# Side-chain swaps in a nanobody against bacterial acyl carrier protein

The target is bacterial acyl carrier protein: MTNRDKYDQVFMDCFAVPRDALNEAFVYQCVPAWDSVGHMGMIAALEDTFGIMMETDDIIEFGSYTIGVDKLKKYGVEL

The starting nanobody (VHH), numbered sequentially along its chain: DVQLVESGGGLVQPGGSLRLSCAASESISSKAVMAWYRQGPGEQRELVAVIDDKGRTRYADSVKGRFTISRDNAKNMVYLLMSNLRPEDTAVYYCNRFMDGPWGQGTQVTVSS

Co-folded model of the target and the binder:
């Protein structure tokens, strides 16, 4: 699986959405499952998937699917 | 709607300890992710600590190993135990649901010799 495939799979699993929902409009609370609990679950899954530990500022600023792509670059994960 | 009231701040010497409390006006669901934030003079508000619905905790690097967040869902309380305090910990501390608003008054912590 590519890094992008792994990233997408985390979102699909955590939020029960199809891949075609994952675009610039997919933002925090756009579906009921992406609340604060779902957010922390998604972050934990990304950390496990890519072997990283995200800083608290990056966690709170992770407001959308597309913002997350940029945040992961900081941790050496190119999607 | 849940109101959160912070207390327990004060003046303390470097190396000292304080325990902050966050009281909810009504029952907080055990599903809520709770957090402490702080804002120093002329600074932006920053996330200090998070405790999730399963009790897992995360901390900003600047406080890791010195601060402990905890919760008591039966009493609708969230706590921040601060030890080995430093002058740079001087700030107004706020409790809130993670990634939510609005903000309360906060509680002032001043670390000064």
């Amino acid at each position: 699986m590519t890094n992008r495939d792994k990233y997408d799979q985390v979102f699909m699993d955590c939020f029960a959405v199809p891949r075609d929902a994952l675009n610039e409009a997919f933002v925090y609370q756009c579906v009921p499952a992406w609340d604060s609990v779902g957010h922390m679950g998604m972050i934990a899954a990304l950390e496990d998937t890519f072997g990283i530990m995200m800083e608290t500022d990056d966690i709170i600023e992770f407001g959308s699917y597309t913002i997350g792509v940029d945040k992961l670059k900081k941790y050496g994960v190119e999607l | 709607d849940v109101q959160l009231v912070e207390s327990g701040g004060g003046l303390v010497q470097p190396g000292g300890s304080l325990r902050l409390s966050c009281a909810a006006s009504e029952s907080i669901s055990s599903k809520a992710v709770m957090a402490w934030y702080r804002q120093g003079p002329g600074e932006q508000r920053e996330l200090v600590a998070v405790i999730d619905d399963k009790g897992r905790t995360r901390y900003a690097d600047s406080v890791k190993g010195r601060f402990t967040i905890s919760r008591d869902n039966a009493k609708n309380m969230v706590y921040l135990l601060m030890s080995n305090l430093r002058p740079e910990d001087t700030a107004v501390y706020y409790c809130n649901r993670f990634m939510d608003g609005p903000w309360g008054q906060g509680t002032q912590v001043t670390v000064s010799s």

All structures and outcomes here are computed predictions, and none comes from a laboratory measurement.

## 1. V33I/G101Y

The first variant, V33I/G101Y, gives a predicted loss against the starting design. In the nanobody's CDR1 loop, Val33 rests against the target's Ser36, Val37 and Met40, while Gly101 in CDR3 has no steady partner. After the swaps the model cannot place the nanobody reliably, so there are no new contacts to read. Isoleucine's extra carbon may crowd the target helix, or replacing the flexible glycine may alter CDR3. The starting design remains the current lead.

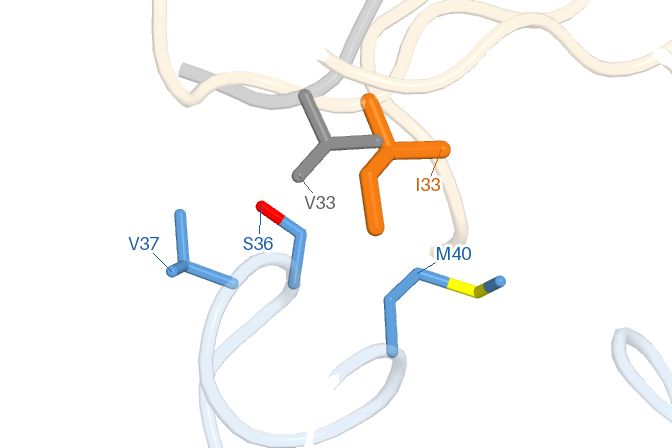
V33I beside target Ser36, Val37 and Met40, with the old side chain in gray, the new one in orange and target residues in blue. Here and below, any dashes link polar atoms that lie close in one sampled model; some don't hold up in repeat predictions, and the text doesn't count them.

## 2. R58H

With R58H, the modelled interaction gets stronger. Arg58 in CDR2 lies against the target's Met40 and Ile59 and forms a salt bridge with its Glu47. His58 keeps the contact with that isoleucine, and both touches and hydrogen-bonds to the glutamate. Elsewhere, binder Asp52 now meets target Met40 and binder Arg56 meets target Ala44, while the binder's Tyr37 and Asp53 draw back from target Ile60 and Val37, respectively.

Because the swap stands alone, the gain belongs to it. A compact ring with a polar edge seems to suit this partly hydrophobic, partly acidic patch better than a long, flexible cation. This variant becomes the current lead.

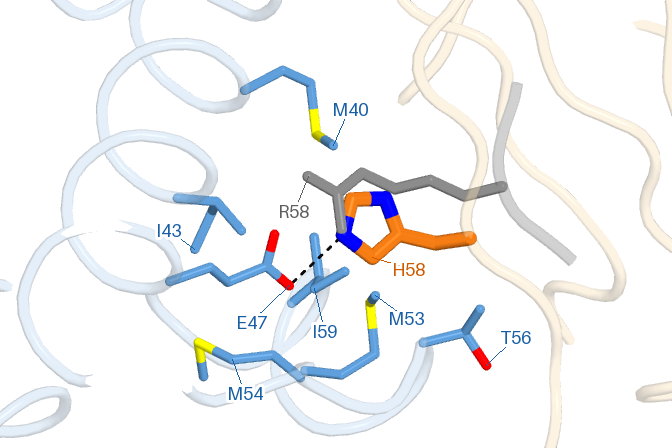
R58H among target residues including Met40, Glu47, Met53 and Ile59.

## 3. V33L/R56G

V33L/R56G brings a large predicted loss. In the current lead, Val33 sits against target Val37 and Met40, and Arg56 against target Ala44. The variant has no dependable binding geometry. Leucine reaches farther than valine and may fit poorly, while glycine removes the side chain that meets the alanine. Either could be responsible, and neither is kept.

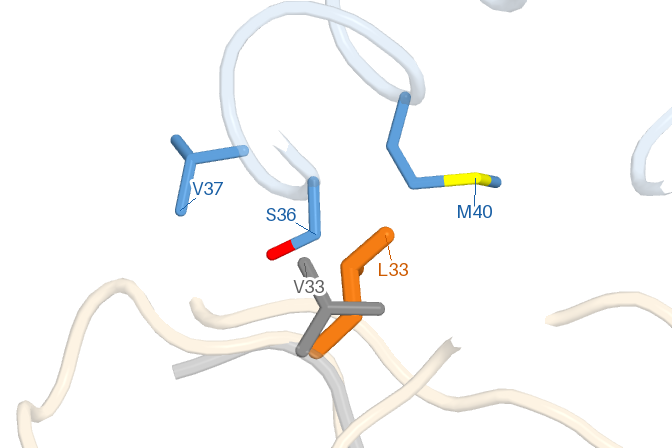
V33L laid onto the earlier design's pose, beside target Ser36, Val37 and Met40.

## 4. H58F/Y59F

The H58F/Y59F variant is far less likely to bind, by the model, and is set aside. Binder His58 hydrogen-bonds to target Glu47, whereas binder Tyr59 only grazes target Thr56. Phenylalanine keeps a ring at both positions but removes their polar groups. Loss of the histidine's hydrogen bond is a plausible cause, although the paired swaps and the lack of a reliable complex leave this unproven.

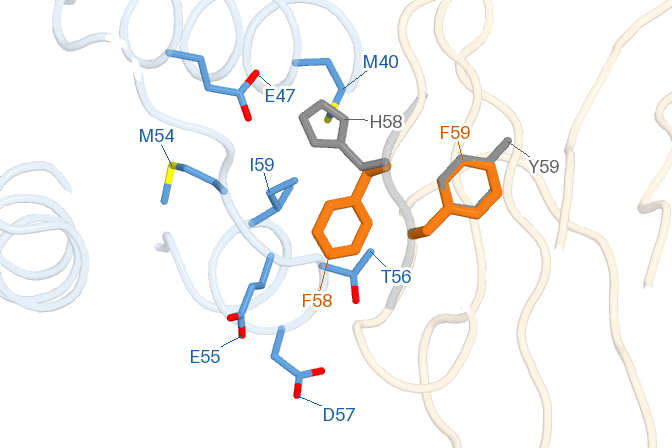
H58F/Y59F laid onto the earlier design's pose, with target residues including Met40, Glu47, Thr56 and Ile59.

## 5. D53S/D100E

D53S/D100E yields a predicted gain. Binder Asp53 brushes target Val37, and its serine replacement has no steady contact. In CDR3, Asp100 has no steady partner, but the longer Glu100 just reaches target Ser36. Binder Arg56 also gains a salt bridge to target Glu47, while binder Asp52 leaves target Met40.

The glutamate's reach may help, as may removing a negative charge from beside a hydrophobic target residue. The two contributions cannot be separated, and both swaps join R58H in the current lead.

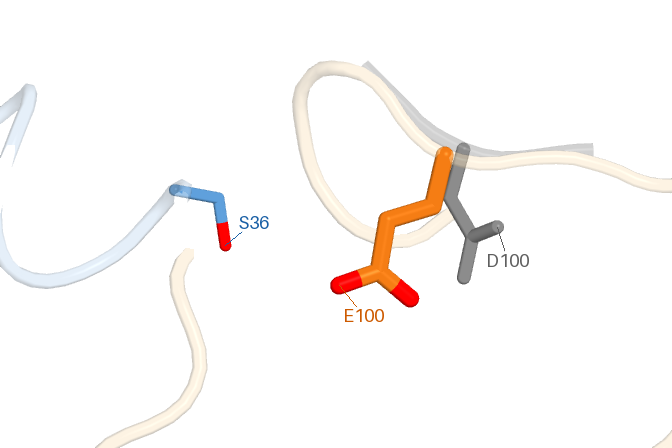
D100E beside target Ser36.

## 6. F98L/E100R

After F98L/E100R, the modelled interaction gets much weaker. Phe98 in CDR3 spans the target's His39, Met40, Ile59 and Ile60, and Glu100 lightly touches target Ser36. Leucine offers less surface to that largely hydrophobic patch, and arginine reverses the charge at position 100. With no trustworthy placement of the variant, the blame cannot be divided. The current lead stands.

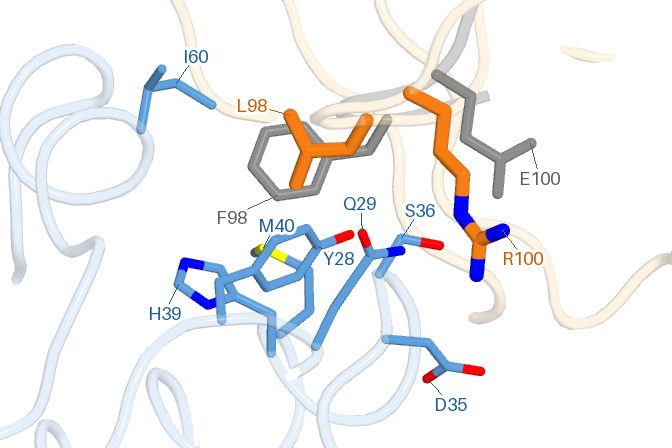
F98L/E100R with target residues including Tyr28, Asp35, Ser36, His39, Met40 and Ile60.

## 7. V33W/M99H

A large predicted loss follows V33W/M99H, so both swaps are dropped. Binder Val33 normally meets target Val37 and Met40, and binder Met99 lies against the rings of target Tyr28 and His39. The model finds no convincing arrangement for the variant. Tryptophan is probably too bulky for the valine's place, and histidine may be a poor substitute for methionine's pliable, nonpolar chain.

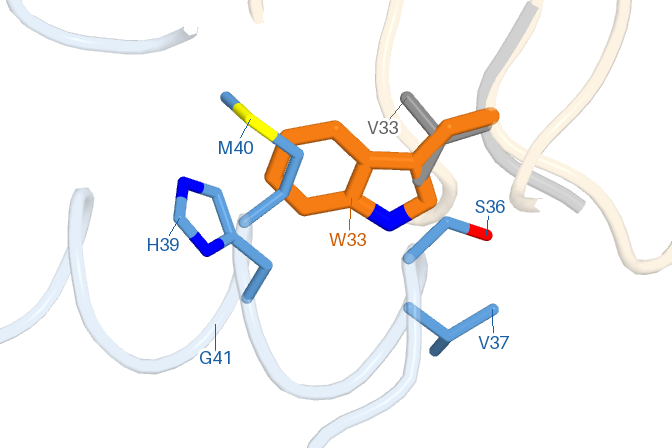
V33W laid onto the earlier design's pose, near target Ser36, Val37, His39, Met40 and Gly41.

## 8. Y59R/E100N

By the model, Y59R/E100N makes the nanobody much less likely to bind. In the current lead, Tyr59 and Glu100 make only glancing contact with target Thr56 and Ser36, respectively, yet the variant cannot be placed with confidence. Such light contacts do not explain so large an effect. Both swaps make the binder more positive, which may matter, and neither is carried forward.

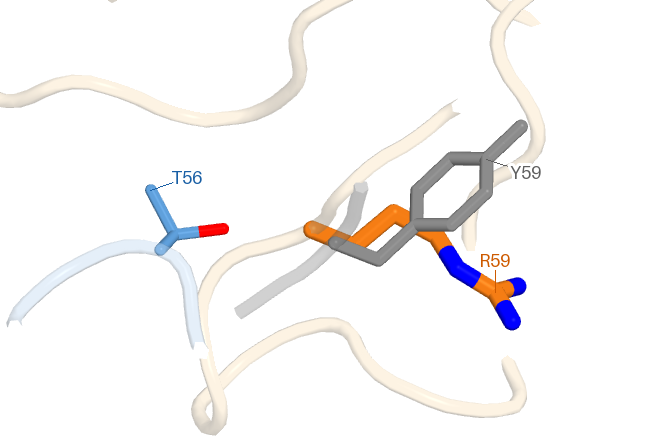
Y59R beside target Thr56.

## 9. V33A/R56H

V33A/R56H greatly weakens the modelled interaction, leaving the current lead unchanged. Binder Val33 covers target Val37 and Met40, while binder Arg56 rests on target Ala44 and pairs with the acidic Glu47 and Asp48 nearby. No reliable complex emerges for the variant. Alanine may leave a hydrophobic gap, and the shorter, mostly neutral histidine is unlikely to reproduce arginine's salt bridges.

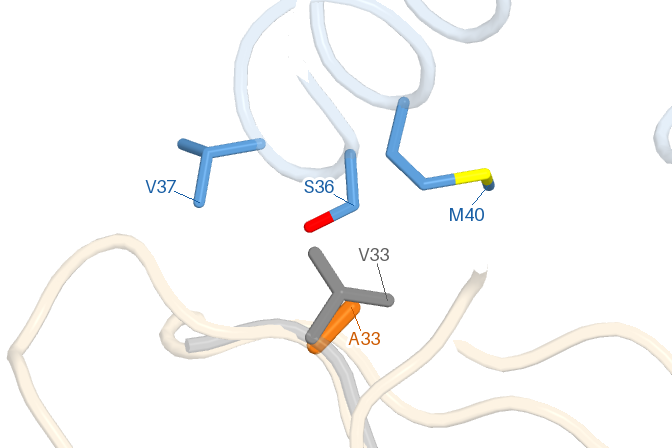
V33A laid onto the earlier design's pose, beside target Ser36, Val37 and Met40.

## 10. Y59S/F98Y

For Y59S/F98Y, the result is a large predicted loss. Serine removes the binder ring that skims target Thr56. Tyrosine adds a hydroxyl to binder Phe98, which faces target His39, Met40, Ile59 and Ile60. Burying a hydroxyl without a hydrogen-bond partner is costly and could account for the result, but the variant's position is too uncertain to check. Both swaps are discarded.

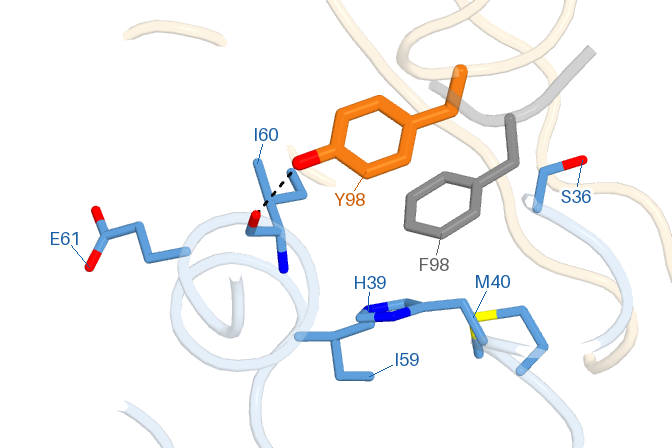
F98Y among target Ser36, His39, Met40, Ile59, Ile60 and Glu61.

## 11. V33I/E100I

With V33I/E100I, binding becomes far less likely in the model, and the current lead is retained. One swap enlarges the side chain facing target Val37 and Met40, and the other puts a hydrocarbon in place of the carboxylate near target Ser36. The new contacts cannot be established. Isoleucine at binder position 33 now features in two losses, though each time with a second swap.

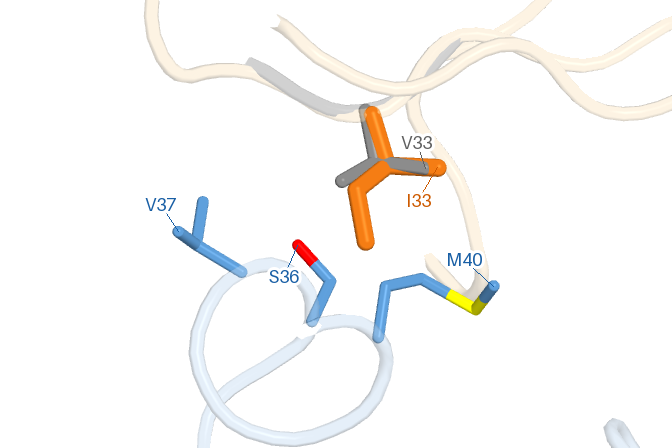
V33I laid onto the earlier design's pose, next to target Ser36, Val37 and Met40.

## 12. E100Y

On its own, E100Y produces a large predicted loss and is not kept. Binder Glu100 only just reaches target Ser36, but with tyrosine there the model no longer settles on a complex. This single swap shows that the position matters more than its contact suggests, perhaps through charge or through the shape of CDR3. Losing the glutamate could therefore contribute to the results of variants 6, 8 and 11 as well.

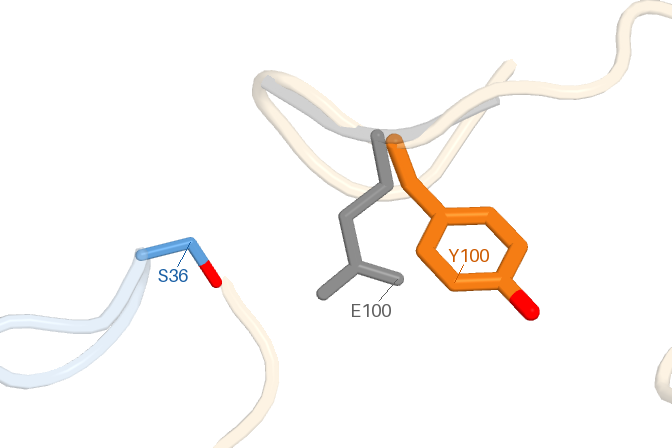
E100Y laid onto the earlier design's pose, beside target Ser36.

## 13. M34L/Y59I

The M34L/Y59I variant is more likely to bind, by the model, and becomes the current lead. Neither methionine nor leucine at binder position 34 has a steady target contact, and the binder's new Ile59 grazes target Thr56 much as the tyrosine does. These contacts do not explain the gain. An indirect effect on how the nanobody supports its loops is possible, from either swap.

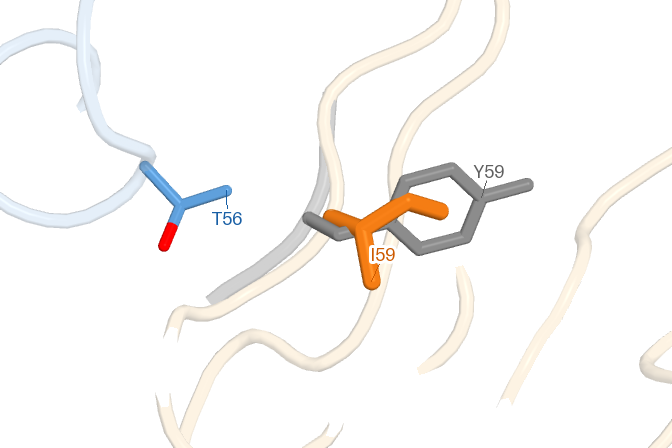
Y59I beside target Thr56.

## 14. R56H/F98L

The modelled interaction gets weaker with R56H/F98L. Binder Arg56 touches target Ala44 and forms salt bridges with target Glu47 and Asp48, whereas His56 has no steady partner. Binder Phe98 contacts target Ser36, His39, Met40 and Ile59, of which Leu98 retains only Met40. Binder His58 also stops packing against target Glu47, and binder Glu100 loses the hydrogen bond it makes to target Ser36 in the current lead. Thinner contact in both CDR2 and CDR3 plausibly explains the loss, and the pair is rejected.

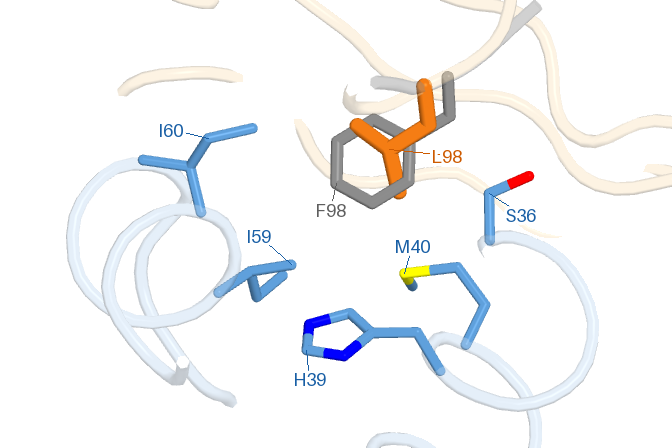
F98L with target Ser36, His39, Met40, Ile59 and Ile60.

## 15. K31S/F98W

K31S/F98W leads to a large predicted loss, and the current lead holds. Lys31 in CDR1 makes marginal contact with target Val37, while binder Phe98 nestles among target Ser36, His39, Met40 and Ile59. The variant has no credible bound position. Tryptophan's double ring may overfill the site, though an effect of removing the lysine cannot be excluded.

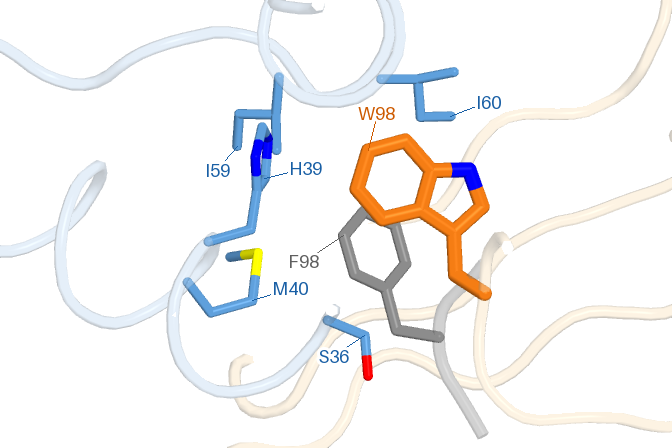
F98W among target Ser36, His39, Met40, Ile59 and Ile60.

## 16. F98L/G101E

F98L/G101E gives a predicted gain, and both swaps enter the current lead. Of the phenylalanine's packing partners on the target, Ser36, His39, Met40 and Ile59, Leu98 keeps only Met40, but it adds a backbone hydrogen bond to Ser36. Binder Glu101, like the glycine before it, has no steady target contact.

F98L also appears in two losing variants, 6 and 14, where it accompanies the removal of binder Glu100 or Arg56. Here both remain, which suggests that those companion swaps contribute to the earlier losses. Leucine may let the loop settle differently, or Glu101 may help through charge or conformation, but no variant isolates either.

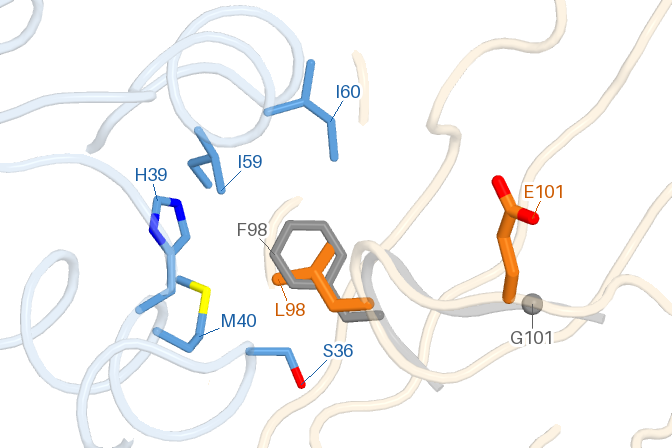
F98L/G101E with target Ser36, His39, Met40, Ile59 and Ile60.

## 17. I59Q/E100S

I59Q/E100S makes the modelled interaction much weaker and is not adopted. In the current lead, binder Ile59 brushes target Thr56 and binder Glu100 hydrogen-bonds to target Ser36. The variant yields no dependable structure for the complex. Serine is uncharged and probably too short to preserve that bond, consistent with the sensitivity of position 100, although the glutamine may also contribute.

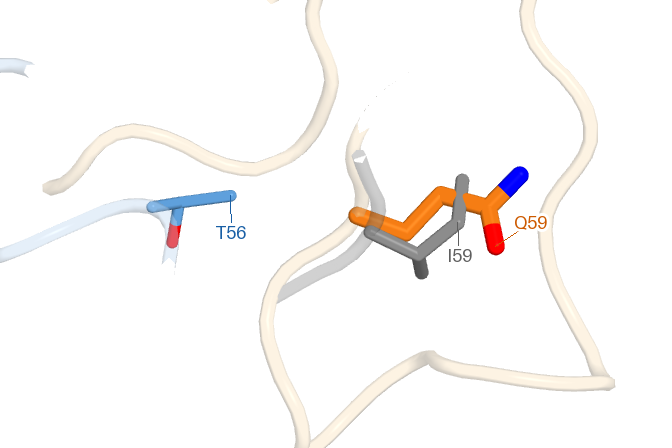
I59Q beside target Thr56.

## 18. A32M/I59E

By the model, A32M/I59E leaves the nanobody less likely to bind, so the current lead stays. Binder Ala32 lightly touches target Val37, but Met32 has no steady contact. Binder Glu59 skims target Thr56 just as isoleucine does. In CDR3, Met99 gains a contact with target Ser36 while Glu100 loses its hydrogen bond to that residue. One or both swaps may shift the nanobody enough to disturb this bond from a distance.

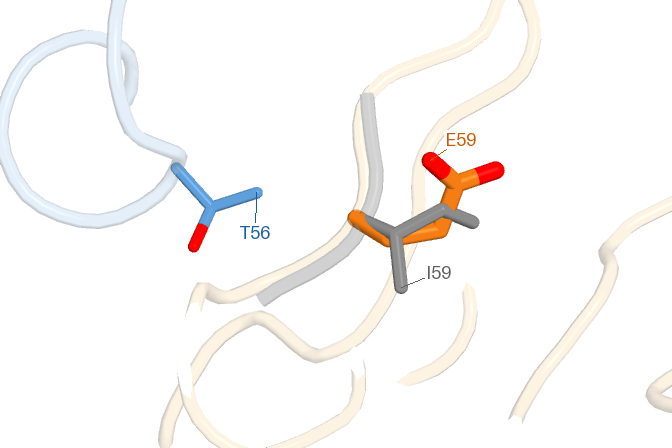
I59E beside target Thr56.

## The final design and what the target favors

The best design overall is variant 16, which carries M34L/D53S/R58H/Y59I/F98L/D100E/G101E. It shows a large predicted gain over the start, and its interface is modelled with confidence.

Its sequence is: DVQLVESGGGLVQPGGSLRLSCAASESISSKAVLAWYRQGPGEQRELVAVIDSKGRTHIADSVKGRFTISRDNAKNMVYLLMSNLRPEDTAVYYCNRLMEEPWGQGTQVTVSS

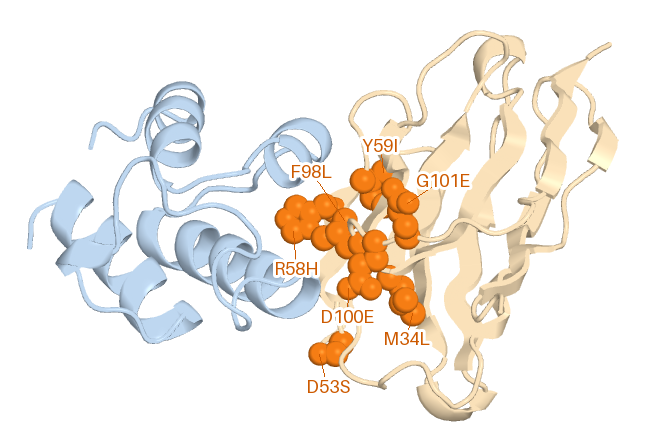
The whole final complex, with the target in pale blue, the binder in pale orange and side chains that differ from the start as orange spheres.

The predictions favor moderately sized hydrophobic side chains over the target's nonpolar surface. Binder Val33 covers target Val37 and Met40, binder Leu98 shares that methionine, and binder Met99 meets target Tyr28, His39 and Ile60. Phenylalanine also serves at position 98. From the nanobody framework, Leu47 and Ala60 rest against target Thr56, with the leucine also reaching target Ile60.

Around this surface, the model favors matched polar groups. An arginine at binder position 56 pairs with target Glu47 and Asp48, and a histidine at 58 hydrogen-bonds to target Glu47 while contacting target Met53 and Ile59. A glutamate at binder position 100 hydrogen-bonds to target Ser36. Framework Asp61 remains close to the like-charged target Glu55, a possible repulsion that no variant tests.

The clearest change to avoid is removing the acidic side chain at binder position 100, since every variant that does so shows a large predicted loss. The predictions also disfavor variants that resize the binder's Val33, replace its Arg56, His58 or Met99, or put tyrosine or tryptophan at 98. Those warnings rest on paired swaps and are less certain: as F98L shows, a residue found in a losing pair can still belong to a better predicted design.